Side-chain preferences of a nanobody designed against a GntR regulator-like protein

Target, a GntR regulator-like protein from Pseudomonadota: MHSTTSKRAAILAMQPLYLQIKDDIRANIVEGTYKADDKLPSEHEMVLMYNASRTTIRQSIKDLQNEGLVYTIPGKGTFISRPKVSQTLLSLQGFGEAMSPNGHETYSTIISQRYGIADKLVQNKLRLTQSQIFELQRIRYLDREPISLDVTYLPSDVGSKLENEDLTGKDLFMLLESRLGIALGNAEVQLEAILAGDNLAHLLNIEQGSPILRMERLTYTSLGVPLDFEYLYYRGDYLKYSLLLSRHGG

Starting nanobody: EVQLVESGGGLVQPGGSLRLSCAASGFTISKYFMSWVRQAPGKGLEWIGRIGILGGTAYNPSLKSLVTISRDNSKNTLYLQMNSLRAEDTATYYCARAKLVSDSGGTEYIYLDYWGQGTTVTVSS

Here is the predicted structure of the unmutated complex.
Amino acid sequence: MHSTTSKRAAILAMQPLYLQIKDDIRANIVEGTYKADDKLPSEHEMVLMYNASRTTIRQSIKDLQNEGLVYTIPGKGTFISRPKVSQTLLSLQGFGEAMSPNGHETYSTIISQRYGIADKLVQNKLRLTQSQIFELQRIRYLDREPISLDVTYLPSDVGSKLENEDLTGKDLFMLLESRLGIALGNAEVQLEAILAGDNLAHLLNIEQGSPILRMERLTYTSLGVPLDFEYLYYRGDYLKYSLLLSRHGG
Amino acid sequence: EVQLVESGGGLVQPGGSLRLSCAASGFTISKYFMSWVRQAPGKGLEWIGRIGILGGTAYNPSLKSLVTISRDNSKNTLYLQMNSLRAEDTATYYCARAKLVSDSGGTEYIYLDYWGQGTTVTVSS
């Protein structure tokens, strides 16, 4: 009954300790015991708690970081990541359209709304005969967190019809369709990873060098006329895109 | 003195459910990885699963749908819930405390250092 009972305790399933610690922490994250932005115990505290080497603790934390479950701020500690919001790329949706069915609170703030001069790239994308464009920059919020900077270019005649609309609470695509009567067609999308520069990091309340999912989107009317050219800078720690591809559709 | 006392075993019909308890004394169960292990008659030891220091569970993949491990830290007691029992689940069930061991290369592993006497579960019609 006493400590010698352990003599029949062969090492039955020797499992690396770092995996056991990782799984112990992961379960608490998945079950919600740890909430987003909660701080994990320090490395030193975990060494004492688990009676494990520093190397073992560091490996466990590194694996959790690789799974996207935690993030580390040097000098500050290790914190629970926010779950990413998944969006589909199968159809053309505005941000509000994509998020509202799930009960998320969405809104925007306007950084700038102005007429300007399109550079050659924007002018070519929108097939403008003149260089004047309407430029709209917004920070998009989900559940009170800034998650993207949206830079929108519209032909100036389209932009002038929107300048008095509520661009903070209403979806741009819905305004184009319902208020302006413009039927939307296809969009061309390009995605790439970039690192946040100082200005983007400040606007999105993230560290400089943080991962950004940058989308370039050119939206056409149903008649194939370019209408809306956008750069969308999403926080890489907050959003992921998914899609189902058919072998036949390519 | 470290002691683990299993209880809650007995005869149960196929398809039935049973909850085993393991009362621990001489140490605090929440400070250790705690495991359940079973031994069927004439067979070797089979690891069922464990609960971690923060309460995270892991299970033998072959038993995962059958069992749930929990604990009540205020009672210093470990539990094993078993559902949809079959005749092959007939065994003596042990709870065990885990301890760290390092191999000669410095890799750290878990091994079970203290065991209870076990409680016998018989699944029969």
């Amino acid at each position: 009954m006493h400590s010698t009972t352990s003599k029949r305790a062969a090492i039955l399933a020797m499992q690396p300790l770092y995996l056991q610690i990782k799984d112990d922490i992961r379960a608490n994250i998945v079950e919600g015991t740890y909430k987003a932005d909660d701080k994990l115990p320090s490395e030193h505290e975990m060494v004492l708690m688990y009676n494990a080497s520093r190397t073992t603790i560091r490996q466990s934390i590194k694996d959790l970081q690789n799974e996207g479950l935690v993030y580390t701020i040097p000098g500050k500690g290790t914190f629970i990541s926010r779950p990413k919001v998944s969006q589909t790329l199968l159809s053309l949706q505005g941000f509000g359209e994509a998020m509202s069915p799930n009960g998320h609170e969405t809104y925007s703030t306007i950084i700038s709304q102005r007429y300007g001069i399109a550079d050659k790239l924007v002018q070519n994308k929108l097939r403008l005969t003149q260089s004047q464009i309407f430029e709209l920059q917004r920070i998009r919020y989900l559940d009170r967190e800034p998650i993207s900077l949206d830079v929108t270019y519209l032909p100036s005649d389209v932009g002038s019809k929107l300048e008095n609309e509520d661009l903070t609470g209403k979806d741009l695509f819905m305004l184009l369709e319902s208020r302006l009567g413009i039927a939307l067609g296809n969009a061309e999308v390009q995605l790439e990873a970039i690192l946040a520069g100082d200005n983007l990091a400040h606007l999105l309340n993230i560290e400089q060098g943080s991962p950004i999912l940058r989308m370039e989107r050119l939206t056409y009317t149903s008649l194939g006329v370019p209408l809306d050219f956008e750069y969308l800078y999403y926080r890489g720690d907050y959003l992921k895109y998914s899609l189902l591809l058919s072998r036949h559709g390519g | 003195e470290v002691q683990l006392v299993e209880s809650g075993g007995g005869l149960v019909q196929p398809g039935g459910s049973l909850r085993l308890s393991c009362a621990a004394s001489g140490f605090t169960i929440s400070k250790y990885f705690m495991s359940w292990v079973r031994q069927a008659p004439g067979k070797g030891l089979e690891w069922i699963g464990r609960i971690g220091i923060l309460g995270g569970t892991a299970y033998n993949p072959s038993l995962k749908s059958l069992v749930t491990i929990s604990r009540d830290n205020s009672k210093n007691t470990l539990y094993l819930q078993m559902n949809s029992l079959r005749a092959e689940d007939t065994a003596t069930y042990y709870c065990a405390r885990a301890k760290l061991v390092s191999d000669s290369g410095g890799t750290e592993y878990i091994y079970l250092d203290y065991w209870g006497q076990g409680t016998t579960v018989t699944v029969s019609s």

The site combined a helical patch of the target, including L17, Q20, D24, N28, M49 and Y50, with neighbouring loops. The binder's CDR2 backbone hydrogen-bonded to target D24 and N28, CDR1 contributed F33, and CDR3 lay around target L17. Framework residues met the target's N-terminal stretch. Numbering is sequential along each chain and follows no antibody scheme.

All structures and outcomes here were computed predictions, not measurements. Each change was made on the running best, initially the starting nanobody.

Trial 1. With I to F at position 29, the binder was predicted to hold the target less firmly. Neither residue made a lasting target contact from this CDR1 position, but two CDR3 contacts disappeared: binder L100 with target N51, and binder E108 with the side of target S53. The larger ring may have acted indirectly, by disturbing the loops. I29 stayed.

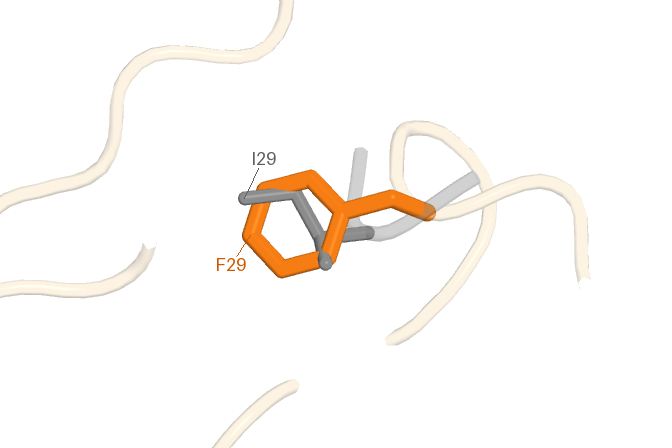
I to F at position 29, with the old binder laid onto the new pose, the old side chain gray and the new one orange; target residues, blue in close-ups, are too distant to appear. Here and below, any dashes link polar atoms that lie close in one sampled model; the text follows the consensus of the predictions, so the two can differ.

Trial 2. For L to G at position 54, the computed result was a large decrease in binding. In CDR2, leucine had rested against target D24, Y34, M49 and Y50 while its backbone hydrogen-bonded to D24 and N28. With glycine, the binder could not be placed reliably. Removing the side chain probably emptied a largely hydrophobic pocket and loosened the loop, and L54 was kept.

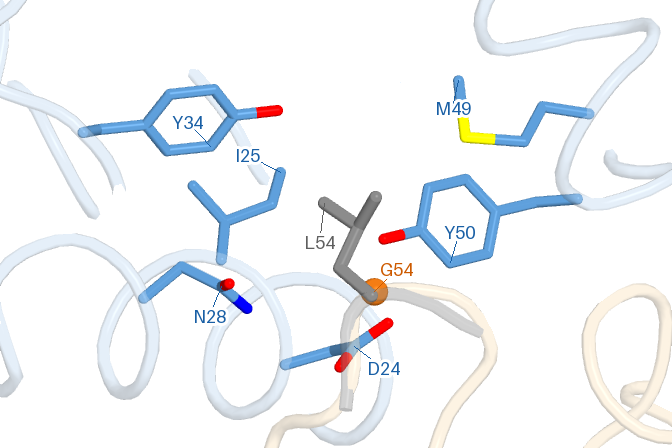
L to G at position 54, with the variant laid onto the earlier pose beside target D24, N28, Y34, M49 and Y50.

Trial 3. Changing I to F at position 110 was expected to leave the binder less able to bind. This CDR3 isoleucine had sat against target L17 and Q20. The variant's pose was uncertain, so it is only an inference that a rigid aromatic ring fitted poorly there. The change was dropped.

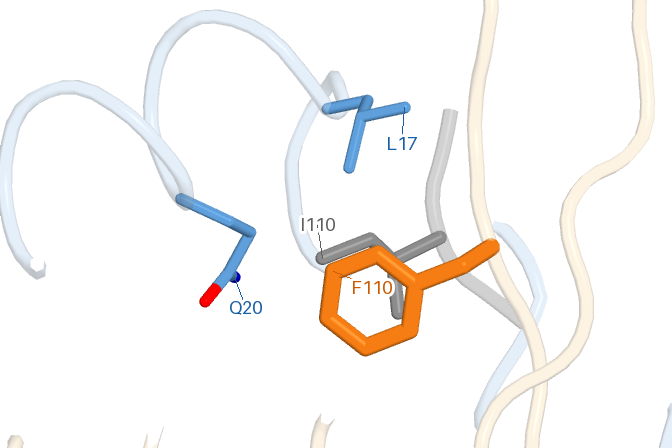
I to F at position 110, with target L17 and Q20.

Trial 4. The change from I to L at position 110 stabilized the modelled complex. Leucine touched the same target residues, L17 and Q20, while binder L100 lost its contact with target N51, so the contacts alone did not explain the gain. Leucine has isoleucine's size but branches farther from the backbone, which may have made for an easier fit. L110 was carried forward.

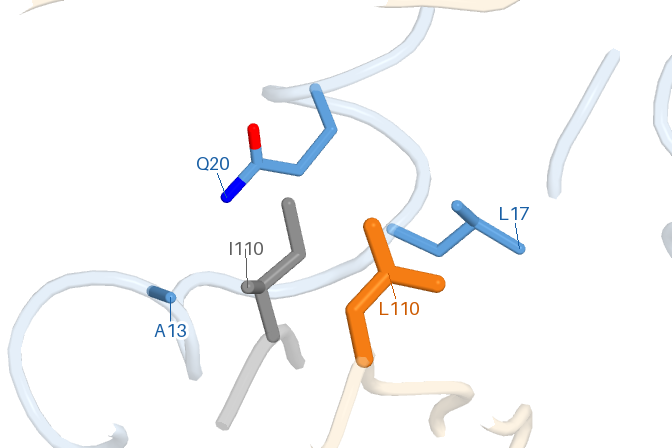
I to L at position 110, with target A13, L17 and Q20.

Trial 5. Following G to Y at position 55, predicted affinity fell below that of the running best. Both residues only grazed target D24, so the ring added little to CDR2's interface. New framework contacts, from binder V37 and L45 to target I11 and from binder W115 to target R8, did not compensate. The loop may need glycine's backbone freedom here, and G55 remained.

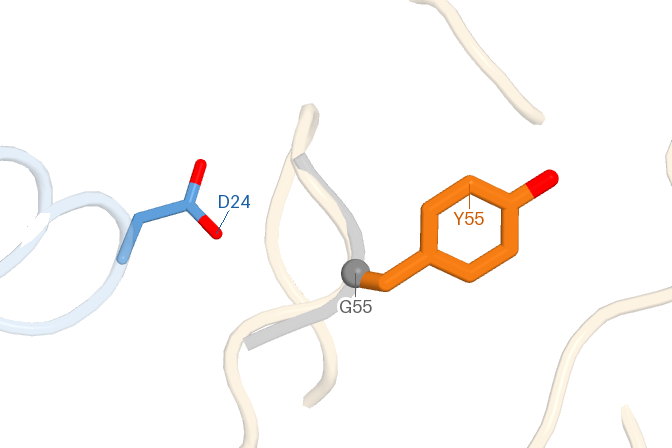
G to Y at position 55, with target D24.

Trial 6. When Y to F at position 111 was modelled, the complex was essentially unaffected. The CDR3 tyrosine had leaned on target K7 and A10, whereas phenylalanine met A9. Apparently neither the hydroxyl nor the exact partner in this N-terminal stretch mattered much. The running best kept Y111.

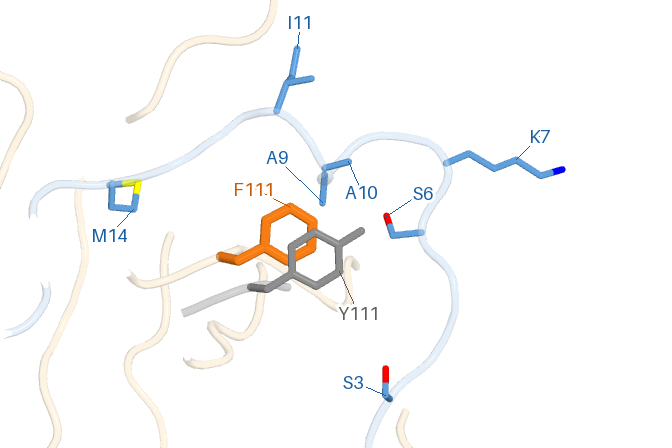
Y to F at position 111, with target residues including K7, A9 and A10.

Trial 7. With L to N at position 54, the binder was predicted to hold the target far less firmly. Asparagine gave up leucine's pocket contacts and hydrogen-bonded to the backbone of target L48 as the binder changed position. Binder I53 lost target D24 and Y50, and binder F33 traded target Q20 for N51. Although similar in size to leucine, a polar amide probably suited the aromatic and methionine lining poorly. L54 stayed.

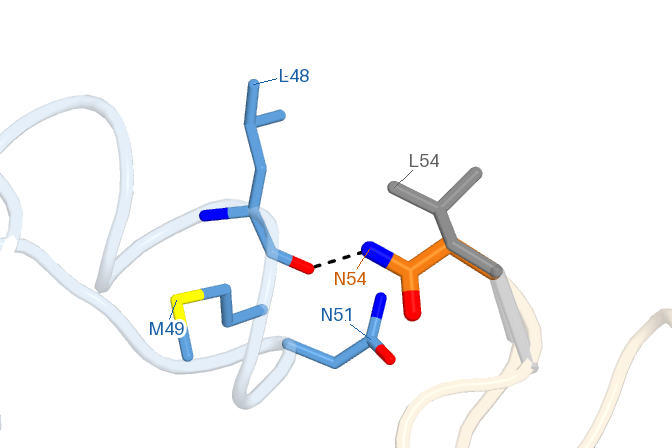
L to N at position 54, with the old binder laid onto the new pose near target L48, M49 and N51.

Trial 8. For L to V at position 54, the computed effect on binding was a decrease. Valine preserved the backbone hydrogen bonds to target D24 and N28 and lay against D24 and I25, but it no longer reached Y34, M49 or Y50. This suggested that the pocket called for length as well as hydrophobicity. The change was not kept.

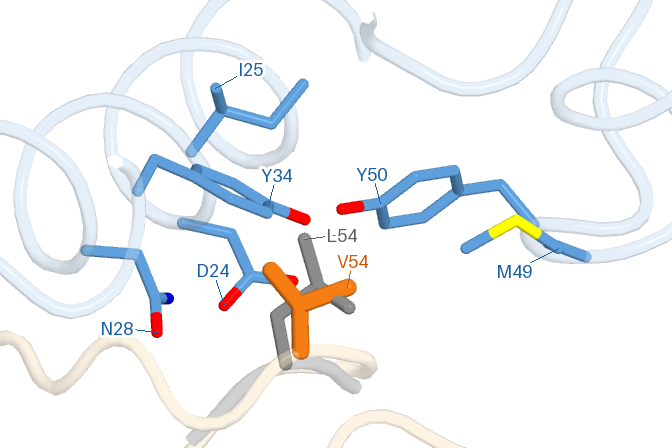
L to V at position 54, with target D24, I25, N28, Y34, M49 and Y50.

Trial 9. The variant with G to P at position 55 was expected to be much less able to bind. Glycine had only brushed target D24, and proline did the same with D24 and N28. Next door, however, binder L54 lost its backbone hydrogen bond to target N28. Proline's constrained backbone probably distorted CDR2, and new contacts between binder W115 and target R8 did not offset the cost. G55 was retained.

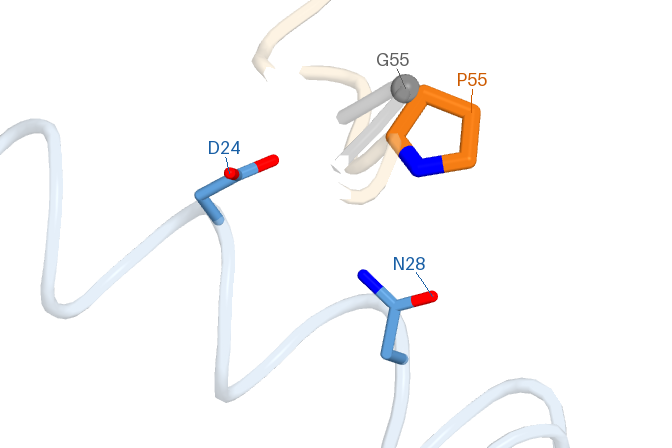
G to P at position 55, with target D24 and N28.

Trial 10. Changing F to H at position 33 strongly destabilized the modelled complex. The CDR1 phenylalanine had nestled against target Q20 and Y50. In a shifted pose, histidine instead touched target N51 and hydrogen-bonded to its backbone, while binder I53 and L54 both lost their backbone bonds to target D24. The nonpolar ring may therefore have helped hold CDR2 in register. F33 stayed.

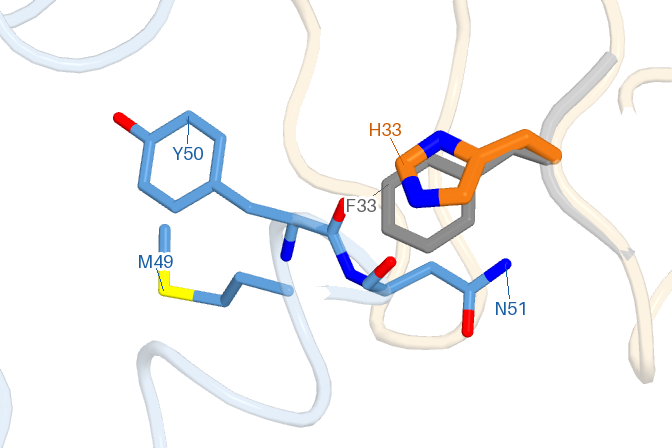
F to H at position 33, with the old binder laid onto the new pose near target M49, Y50 and N51.

Trial 11. After G to A at position 52, predicted affinity rose above that of the running best. Glycine had scarcely reached target D24, whereas alanine packed against it, and binder F33 gained a contact with target L17. The added methyl group plausibly filled a small gap and steadied CDR2. Binder A52 joined L110 in the running best.

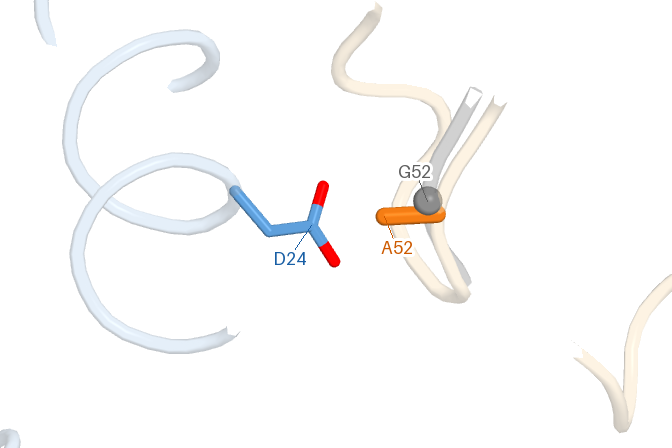
G to A at position 52, with target D24.

Trial 12. When L to V at position 54 was modelled again, now alongside binder A52, the complex was greatly destabilized. This time valine lost the backbone bonds to target D24 and N28 and settled on L48 and M49. The binder moved, its F33 leaving target L17 and Q20 and its R50 losing a hydrogen bond to Q20. The penalty exceeded that in trial 8, perhaps because the loop with alanine adapted less readily to a short side chain. L54 was kept.

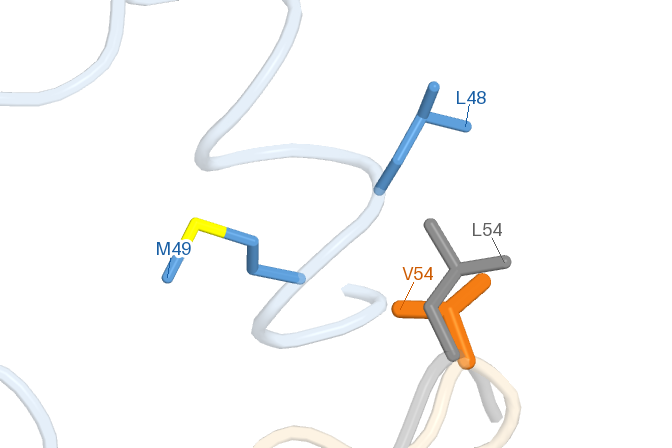
L to V at position 54, with the old binder laid onto the new pose near target L48 and M49.

Trial 13. With D to Q at position 113, the binder was predicted to hold the target about as firmly. Neither side chain consistently touched the target from this CDR3 position, which probably explains why removing the negative charge mattered so little. D113 remained.

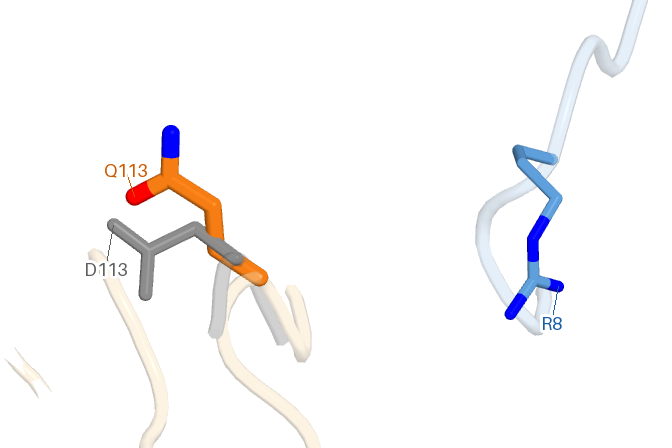
D to Q at position 113, with target R8.

Trial 14. For Y to H at position 111, computed binding was about the same. In the running best, tyrosine rested on target A9, while histidine found no stable partner. Together with trial 6, this suggested that the contact contributed little. Y111 again stayed.

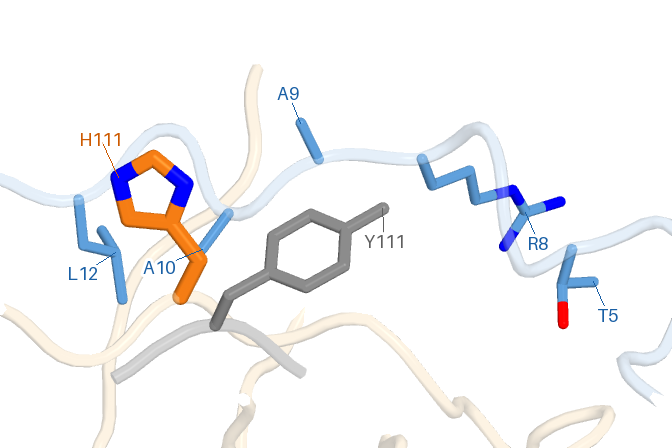
Y to H at position 111, with target T5, R8, A9, A10 and L12.

Trial 15. Changing L to V at position 100 was expected to leave the binder better able to bind. Both side chains lay against target L17, so the contacts offered no clear explanation. The smaller, beta-branched valine may have eased crowding or favored the bound shape of CDR3. V100 was carried forward.

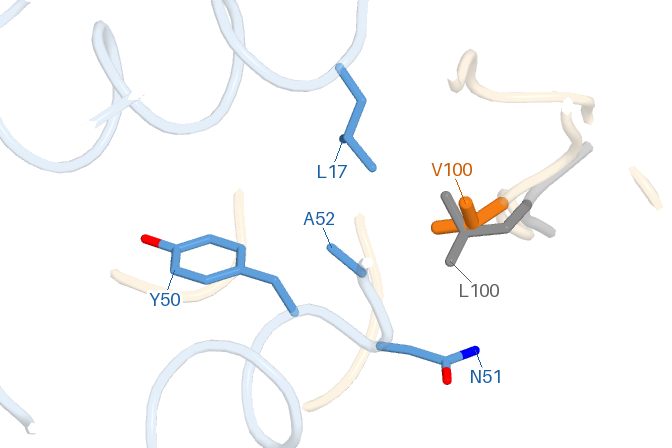
L to V at position 100, with target L17, Y50, N51 and A52.

The best design overall combined I to L at position 110, G to A at position 52 and L to V at position 100. It ranked far above the start in predicted binding, and its interface was modelled with confidence.

Final nanobody: EVQLVESGGGLVQPGGSLRLSCAASGFTISKYFMSWVRQAPGKGLEWIGRIAILGGTAYNPSLKSLVTISRDNSKNTLYLQMNSLRAEDTATYYCARAKVVSDSGGTEYLYLDYWGQGTTVTVSS

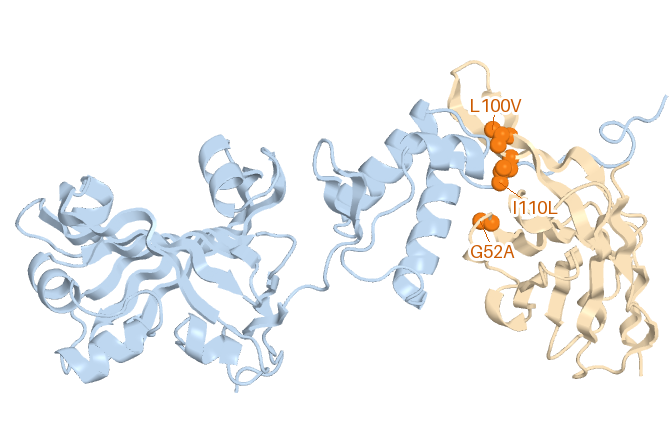
The whole final complex, with the target pale blue, the binder pale orange and the side chains that differ from the start as orange spheres.

For this target, the predictions favored an interface anchored by binder L54 and F33. Position 54 needed a hydrophobic side chain long enough to reach target Y34, M49 and Y50, and position 33 did better with a nonpolar aromatic ring than with histidine. Around the CDR2 backbone bonds to target D24 and N28, the binder did best with alanine at 52 and glycine at 55. Against target L17, aliphatic shape mattered, with valine preferred at binder position 100 and leucine at 110. Binder R50 and E108 supplied further hydrogen bonds but were never varied, while positions 111 and 113 tolerated the changes tried.

The predictions argued against short or polar residues at binder position 54, tyrosine or proline at 55, histidine at 33, and phenylalanine at 29 or 110. Extra contacts elsewhere did not make up for disturbing the hold of CDR2 on target D24 and N28.